The edge of a strand: fitting a nanobody to HypA

How does a binder hold a surface that is oily and charged at once? The site here centres on a strand whose backbone can still form hydrogen bonds. Its side chains mix greasy residues with acids, and a neighbouring helix adds one acid and one base. Greasy side chains want to be covered, charges want opposite partners, and backbone groups want hydrogen bonds, all within a small area.

The target is HypA, a hydrogenase maturation factor from Acidobacteriaceae; proteins of this family help deliver nickel to hydrogenase enzymes. The binder is a nanobody, numbered sequentially along the chain. Every structure and every outcome below is computed, a forecast of interface quality that no experiment has tested.

Target sequence: MHEVGIANAILEAAQTEVARLAGTRLTRVGVRIGVLSGVDIDALEFALAALRKGTELEKIDVELQKCPRRNRCAKCGCEFETDLYSEPCPSCANEQVQLIGGEELELAFVEVDEA

Starting nanobody, the first baseline: QVQLQESGGGLVQAGGSLRLSCAASGSNLNIILMGWYRQAPGKQRELVAAIISTGVEIYANSVKGRFTISRDNAANTVYLQMNSLKPEDTAVYYCNVVARVGDEEEQEYWGQGTQVTVSS

This is the structural model for those sequences.
């Protein structure tokens, strides 16, 4: 359910942008998925395949780009990546870090060919 | 009232790189899309790449992996980094901007074009 709605929104957004560009057809879609987005990647892939089956989109490629948790130290400003968990700043050991990345759920790019 | 300033074209050997830029200026300019089309002699103008106000990048298959589009929102400027250039990339490259001025309907604007020539 959740991933099906996300998959549908992604495909609709991509088709909308391609429709703006006369004489083009969609060939590839790139999607950013943050590790903190709550999205099950396997479920999203399944939903994208199911929604495309039997449609003009069946043969497009889909690239899912995992985005790590990104943090900024509140004390020294160091930016660093971690997996799912917050960790102290690797430079100064300060435990107060800001989340600056990892929640992405967005269309990143499309690729097109002549229609 | 919208003006486009293109730069960066020229002659380069195959395998080389060029960077195109296009700055849009105008009062109350709300950019929806910025990008590049190209037209080789005897061919129709075709999309190369574009970037939408949301940040979504659009690429023609013929340039994927070789060209990268980017923008500077503060300067209303779009850049096209063209790497691994091939003779078939030879064309006049046109900046294309879709924008709304104030409360008016969105309109499409075109640059004057810049020649890119890739020698073998």
């Amino acid at each position: 359910m959740h991933e099906v709605g996300i998959a549908n929104a992604i495909l609709e957004a991509a088709q909308t942008e391609v429709a703006r560009l006369a004489g083009t057809r969609l060939t590839r879609v790139g999607v950013r998925i943050g590790v903190l987005s709550g999205v099950d990647i396997d479920a999203l892939e399944f939903a994208l395949a199911a929604l495309r089956k039997g449609t003009e989109l069946e043969k497009i490629d889909v690239e899912l780009q995992k985005c790590p948790r990104r943090n900024r130290c509140a004390k020294c400003g160091c930016e660093f990546e971690t997996d799912l968990y917050s960790e102290p700043c690797p430079s100064c050991a300060n435990e107060q870090v800001q989340l600056i990345g990892g929640e992405e759920l967005e269309l990143a790019f499309v690729e097109v060919d002549e229609a | 009232q919208v003006q486009l300033q293109e730069s960066g074209g020229g002659l380069v050997q195959a395998g080389g790189s060029l960077r195109l830029s296009c700055a849009a200026s105008g009062s109350n300019l709300n950019i929806i899309l910025m990008g590049w089309y190209r037209q080789a002699p005897g061919k129709q103008r075709e999309l190369v790449a574009a970037i939408i106000s949301t940040g979504v990048e659009i690429y023609a298959n013929s340039v994927k992996g070789r060209f990268t589009i980017s923008r500077d929102n503060a300067a209303n400027t779009v850049y096209l980094q063209m790497n691994s250039l091939k003779p078939e990339d030879t064309a006049v490259y046109y900046c294309n901007v879709v924008a709304r001025v104030g409360d008016e309907e969105e309109q499409e604007y075109w640059g004057q074009g810049t020649q890119v020539t890739v020698s073998s």

In the modelled complex, the binder's CDR2 lies along the target strand. The backbones of binder E57 and Y59 hydrogen-bond with those of target A108, V110 and V112. Binder I58 covers target L21, V110 and V112, V56 covers L107 and F109, and I52 rests on E17. Just beyond CDR2, binder N61 hydrogen-bonds to T27, and K64 forms a salt bridge with E111. Which of these positions tolerate change?

Trial 1. Problem: What does I58S, a substitution in the middle of CDR2, do to the predicted strength of the complex?

Solution: It weakens it, by a large margin in the prediction. I58 lies against target L21, V110 and V112; with S58 the model finds no placement it can trust. Serine is small and polar, so it probably covers that greasy patch poorly. The baseline stays.

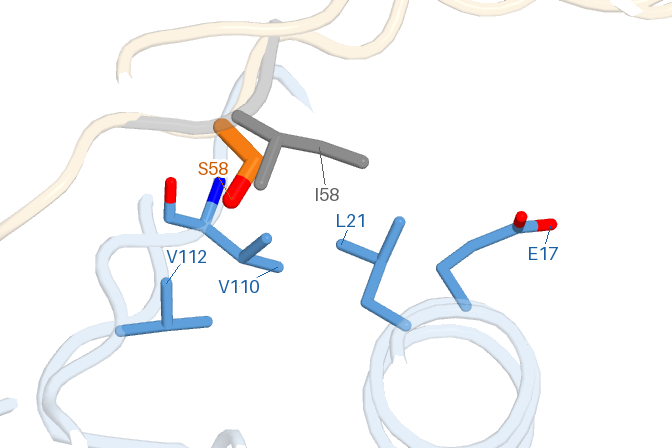
I58S laid onto the earlier design's pose, old side chain gray and new one orange, with target E17, L21, V110 and V112 in blue. In every panel, a dashed line is a polar contact in that particular model; some don't hold up in repeat predictions, and the text doesn't count them.

Trial 2. Problem: Summarise the predicted binding consequence of the I58L/Y59F variant, two neighbouring substitutions in CDR2.

Solution: Much reduced binding, as modelled. I58 covers L21, V110 and V112 on the target, while the backbone of Y59 bonds with V110 and V112. The variant has no reliable pose, so none of this can be counted on. Leucine is as greasy as isoleucine, so lost greasiness at 58 is not the answer, and the pair cannot be separated. The baseline is unchanged.

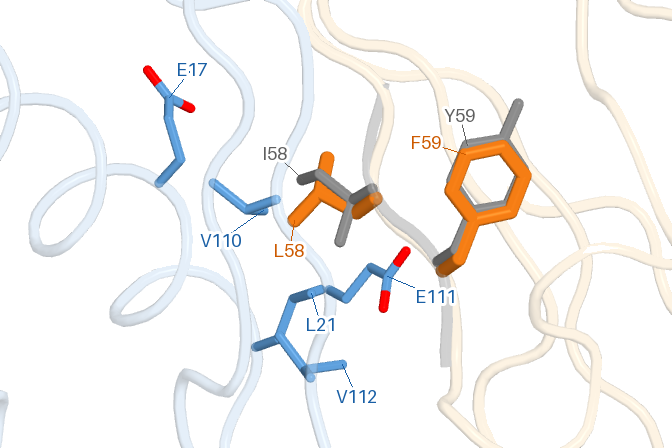
I58L/Y59F, with target E17, L21, V110, E111 and V112.

Trial 3. Problem: How does Y59K/E106L look for binding, with one substitution in CDR2 and the other in CDR3?

Solution: Poor; predicted binding deteriorates sharply. Y59 supplies backbone hydrogen bonds to target V110 and V112, and E106 only grazes R20. The double variant yields no dependable pose. L106 gives up a negative charge near the positive R20, which may contribute, but K59 arrives at the same time. The baseline holds.

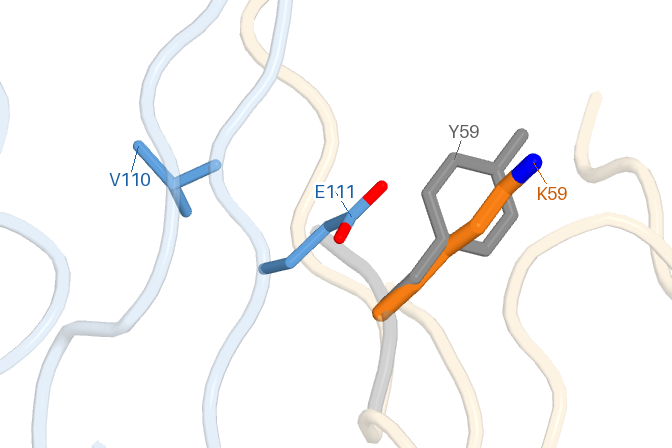
Y59K laid onto the earlier design's pose, with target V110 and E111.

Trial 4. Problem: What does G55K, which puts a long, positive side chain into CDR2, do to the predicted strength of the complex?

Solution: It weakens it, plainly though not drastically, in the model. G55 makes only marginal contact with target A108, and K55 does no more. The extra length and charge seem to find no partner, but the contacts do not really explain the loss. The baseline stays.

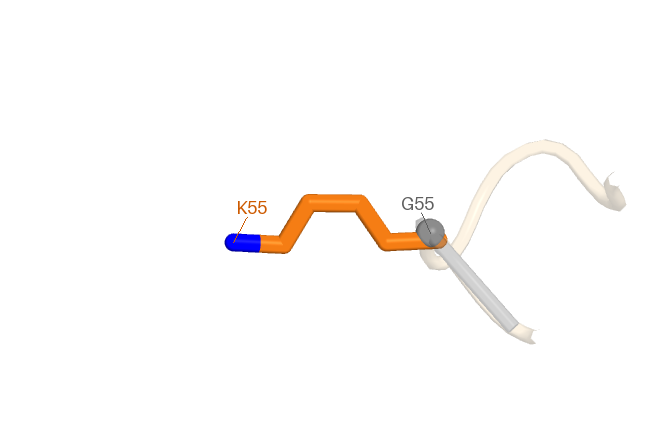
G55K, with no target residue close enough to be drawn.

Trial 5. Problem: Summarise the predicted binding consequence of the V56I/I58F variant, which enlarges one CDR2 side chain and makes another aromatic.

Solution: Binding is forecast to be far weaker. V56 sits on target L107 and F109, and I58 on L21, V110 and V112. Both replacements are greasy, yet the model cannot settle the complex. Extra bulk may fit badly here, though which residue is at fault remains open. The baseline is kept.

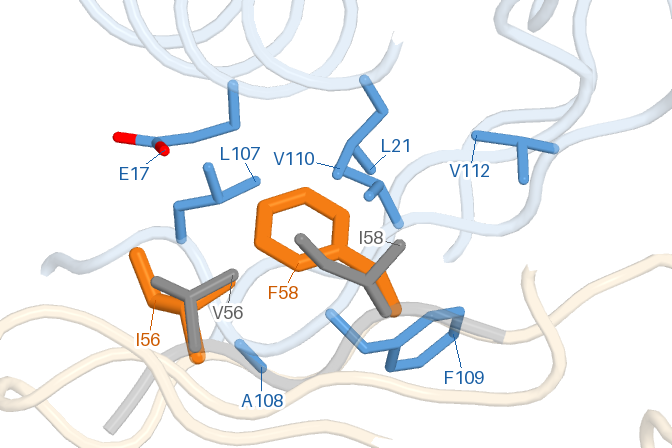
V56I/I58F laid onto the earlier design's pose, with target E17, L21, L107, A108, F109, V110 and V112.

Trial 6. Problem: How does I32L, a like-for-like greasy substitution in CDR1, look for binding?

Solution: Unpromising, with predicted binding worse. I32 lightly touches target R20, and so does L32. Size and polarity hardly change, so the contacts offer no explanation. The baseline keeps I32.

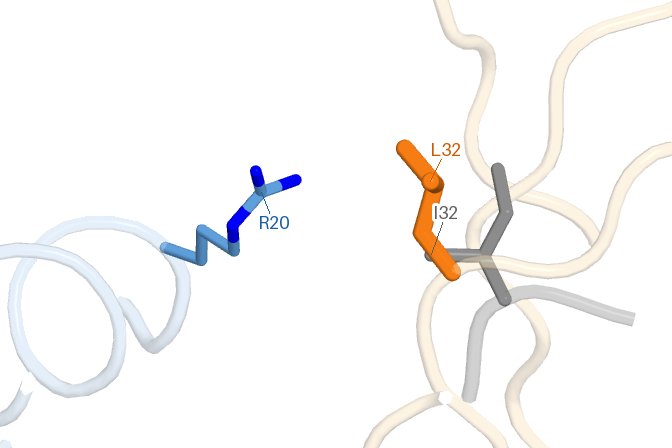
I32L, with target R20.

Trial 7. Problem: What does V56Y/Y59M, again a CDR2 pair, do to the predicted strength of the complex?

Solution: It weakens it greatly, by the model's reckoning. V56 covers L107 and F109 on the target, and the backbone of Y59 pairs with V110 and V112; the variant keeps no pose worth trusting. Tyrosine is much larger than valine and may crowd its spot, but M59 could equally be responsible. The baseline does not move.

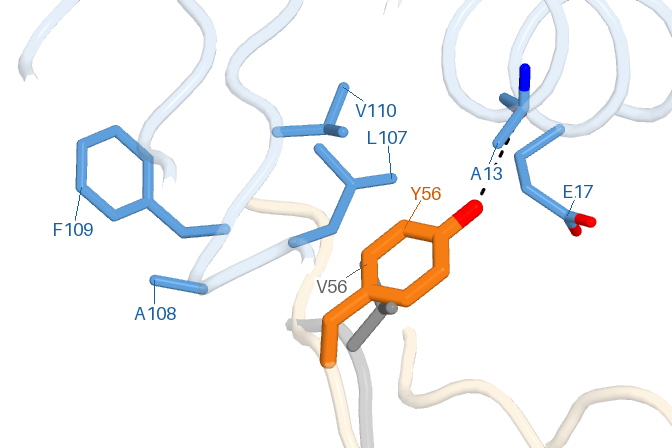
V56Y, with target A13, E17, L107, A108, F109 and V110.

Trial 8. Problem: Summarise the predicted binding consequence of the I58W variant, where a large aromatic ring replaces a mid-sized side chain in CDR2.

Solution: Severely reduced binding, according to the model. I58 fits against target L21, V110 and V112, and W58 leaves the complex without a convincing pose. Tryptophan is greasy enough, so its size is the likelier trouble. The baseline stays with I58.

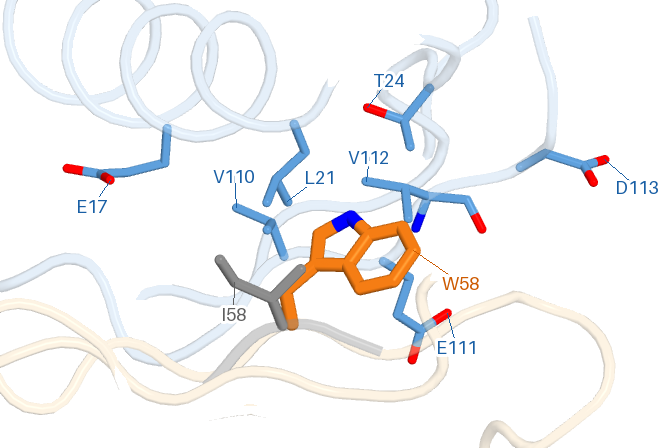
I58W laid onto the earlier design's pose, with target E17, L21, T24, V110, E111, V112 and D113.

Trial 9. Problem: How does Y59N, a smaller and polar side chain in CDR2, look for binding?

Solution: Promising: binding is predicted to improve. The backbone hydrogen bonds to target V110 and V112 survive, since they never depended on the side chain. Elsewhere, binder L33 now packs on L21, Y37 hydrogen-bonds to the backbone of A22, and E46 sits against E114. In exchange, E57 loses its bond with A108 and N61 its packing on T27. Why the balance favours asparagine is not clear from these shifts. Y59N is carried forward as the new baseline.

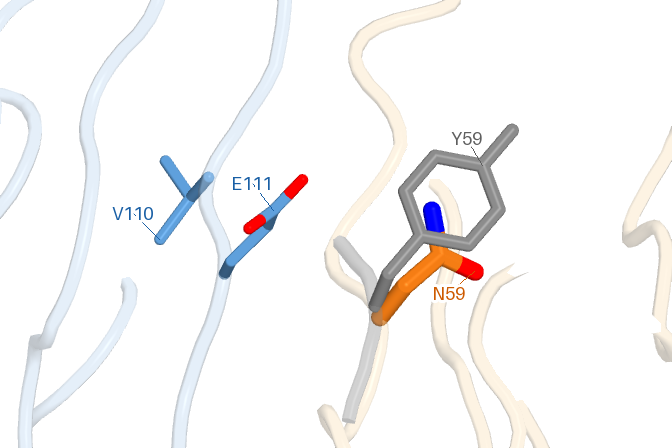
Y59N, with target V110 and E111.

Trial 10. Problem: What does L33I/E106Q, one substitution in CDR1 and one in CDR3, do to the predicted strength of the complex?

Solution: It weakens it heavily, in the prediction. In the current baseline L33 packs on target L21 and E106 forms a salt bridge with R20. The variant has no pose to rely on. Glutamine carries no charge and cannot make that salt bridge, a plausible cause, but L33I is not ruled out. The baseline remains.

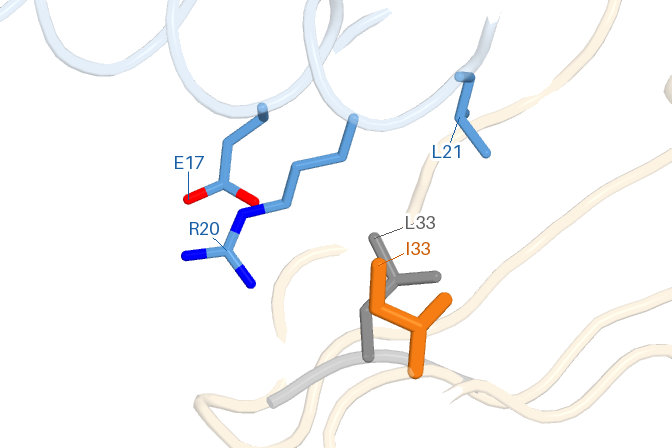
L33I, with target E17, R20 and L21.

Trial 11. Problem: Summarise the predicted binding consequence of the I58G variant, which strips the side chain from this CDR2 position.

Solution: Binding is expected to suffer badly. I58 packs on target L21 and V110 in this baseline, and the model cannot place the G58 version with any confidence. Glycine has no side chain to cover the greasy patch, which probably accounts for much of the loss. The baseline stands.

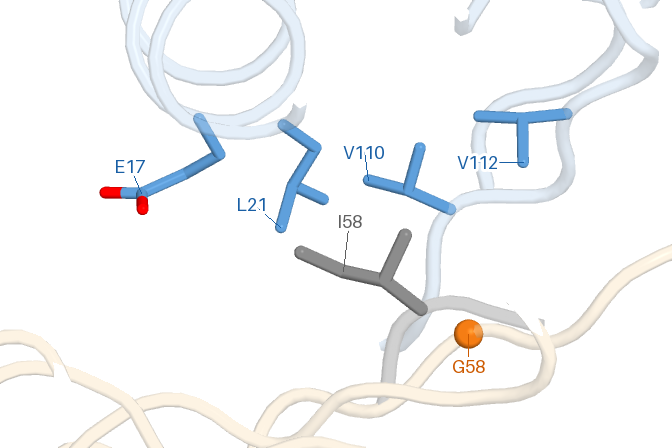
I58G laid onto the earlier design's pose, with target E17, L21, V110 and V112.

Trial 12. Problem: How does I32D/E106R look for binding, with an acid entering CDR1 and a base replacing an acid in CDR3?

Solution: Very poor; the model expects a large loss. I32 packs on target R20 and E106 forms a salt bridge with it, but neither D32 nor R106 keeps a steady contact. L33 leaves L21, Y37 drops its bond to the A22 backbone, and E46 moves off E114; E57 gains a backbone bond with A108 and packing on F109. R106 would set positive against positive, a likely handicap, though the two substitutions are not separated. The baseline is retained.

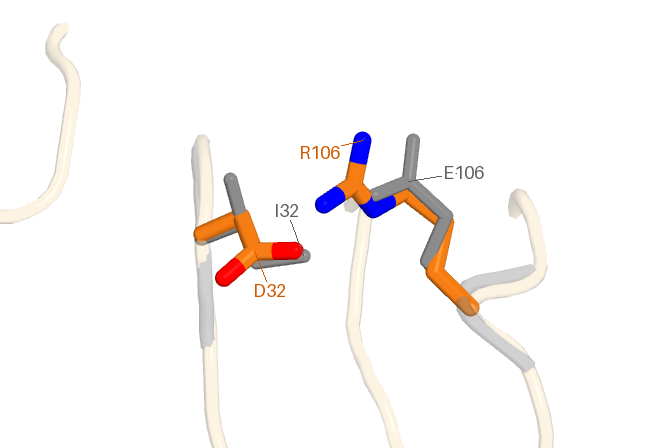
I32D/E106R, with the old binder laid onto the new pose and no target residue close enough to be drawn.

Trial 13. Problem: What does I52L, a subtle change of shape in CDR2, do to the predicted strength of the complex?

Solution: It weakens it, a plain loss in the model. Both I52 and L52 pack on target E17, so the direct contact survives. What disappears is the hydrogen bond from Y37 to the backbone of A22, which may be part of the cost. The baseline keeps I52.

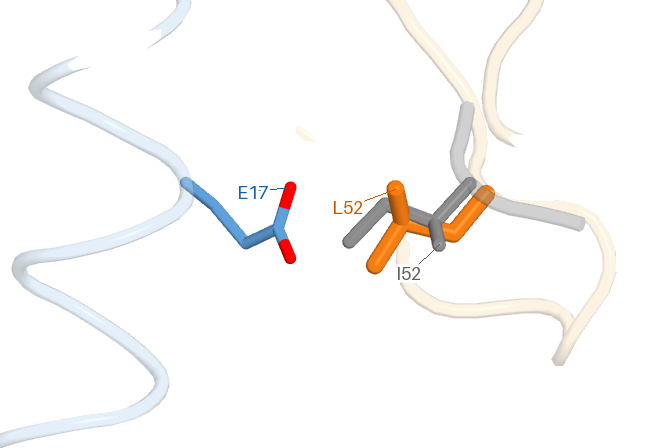
I52L, with target E17.

Trial 14. Problem: Summarise the predicted binding consequence of the L33R/A99G variant, which puts a base in CDR1 and a glycine in CDR3.

Solution: Enhanced binding, as predicted. R33 still packs on target L21 as L33 did, although it now lies near the like-charged R20. Residue 99 has no steady contact before or after. E57 regains its backbone bond with A108, while Y37 loses A22, E46 loses E114 and L47 loses L21. This tally does not explain the gain, nor say which substitution earns it. Both are carried forward in the new baseline.

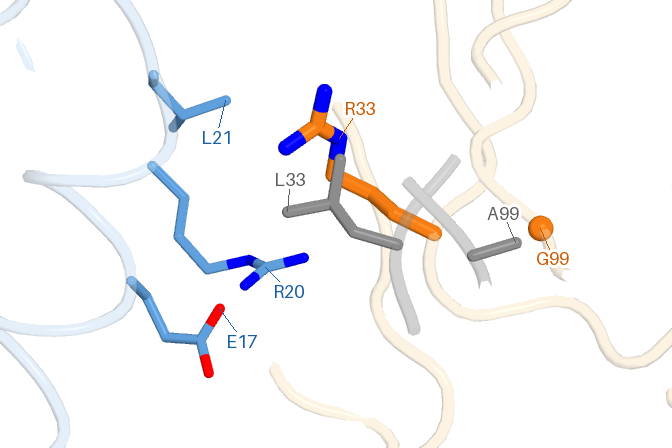
L33R/A99G, with target E17, R20 and L21.

Trial 15. Problem: How does I58S look for binding when tried on this newer baseline?

Solution: Bad; predicted binding falls a long way. I58 covers target L21, V110 and V112, whereas S58 merely brushes E17, L21 and V110. I52 also comes away from E17, V56 from F109, and K64 loses its salt bridge with E111; N61 packing on E111 is the one gain. Small, polar serine probably cannot cover the greasy patch. The baseline is untouched.

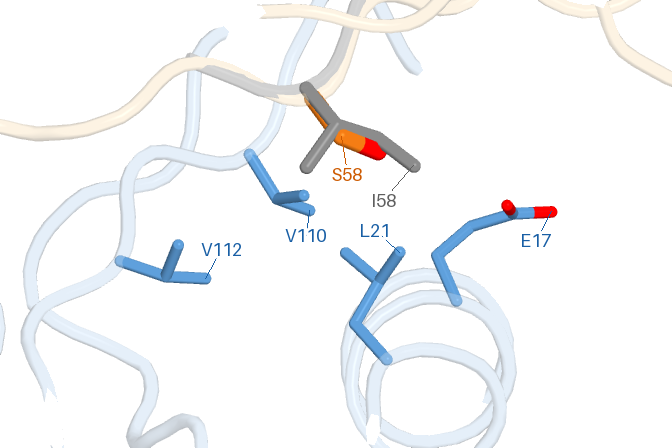
I58S, with target E17, L21, V110 and V112.

Trial 16. Problem: What does R33Q, which removes a positive charge from CDR1, do to the predicted strength of the complex?

Solution: It weakens it, plainly, in the model. R33 packs on target L21 despite the nearby R20; Q33 has only faint contact with either. Removing a like charge does not pay here, perhaps because the shorter glutamine covers less of L21. The baseline keeps R33.

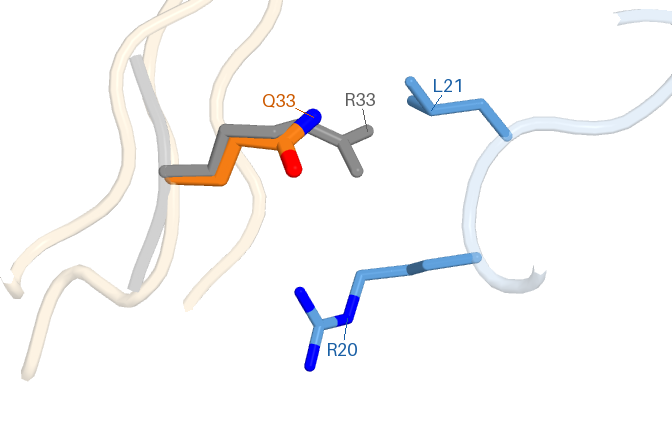
R33Q, with target R20 and L21.

Trial 17. Problem: Summarise the predicted binding consequence of the I58T/E106K variant, with changes in CDR2 and CDR3.

Solution: Drastically reduced binding, on the model's estimate. I58 covers L21, V110 and V112 of the target, and E106 holds R20 by a salt bridge. With both replaced, no credible pose emerges. K106 would bring a positive charge towards a positive R20, which likely hurts, but T58 may hurt as well. The baseline persists.

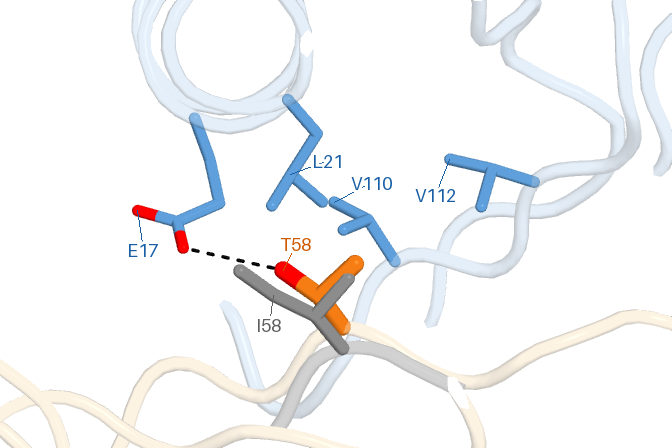
I58T, with target E17, L21, V110 and V112.

Trial 18. Problem: How does I52L/G55D, two substitutions in CDR2, look for binding?

Solution: Unremarkable, with predicted binding about the same. L52 packs on target E17 just as I52 does, and D55 touches A108 as slightly as G55. V56 loses its packing on F109, with no visible penalty overall. With no gain to show, the variant is not adopted.

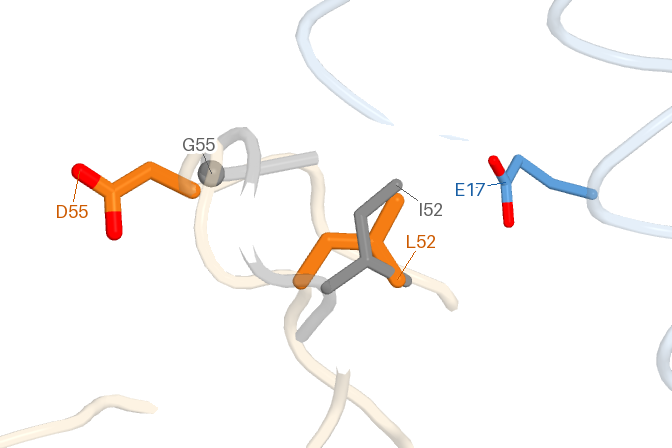
I52L/G55D, with target E17.

The best design is therefore the baseline set in trial 14, which differs from the start by L33R, Y59N and A99G. It is predicted to be far better than the starting nanobody, with a confident modelled interface.

Final sequence: QVQLQESGGGLVQAGGSLRLSCAASGSNLNIIRMGWYRQAPGKQRELVAAIISTGVEINANSVKGRFTISRDNAANTVYLQMNSLKPEDTAVYYCNVVGRVGDEEEQEYWGQGTQVTVSS

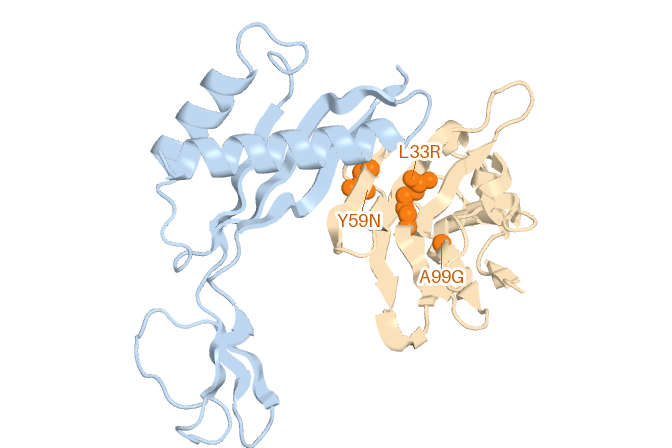
The whole final complex, target pale blue and binder pale orange, with the side chains that differ from the start as orange spheres.

What does this target want from a binder? The predictions favor, above all, isoleucine at binder position 58, against target L21, V110 and V112. Serine, glycine and tryptophan each fail there alone, so the spot seems to need a greasy side chain of middling size. Leucine, phenylalanine and threonine fail only in company, which makes them doubtful rather than excluded.

Position 59 serves the strand through its backbone, and asparagine is predicted to beat tyrosine there. At 106, an acid facing R20 looks valuable: leucine, glutamine, arginine and lysine all accompany large losses, though always beside another change. At 33, arginine is favored over glutamine; its advantage over leucine is entangled with A99G.

Isoleucine is preferred to leucine at 32, and at 52 too when changed alone, though L52 with D55 comes out even. Lysine at 55 is best avoided. Valine at 56 covers L107 and F109, but its replacements were never tested singly. E57, N61 and K64 were not varied; their modelled bonds to the strand, and K64's salt bridge with E111, are reasons to leave them alone.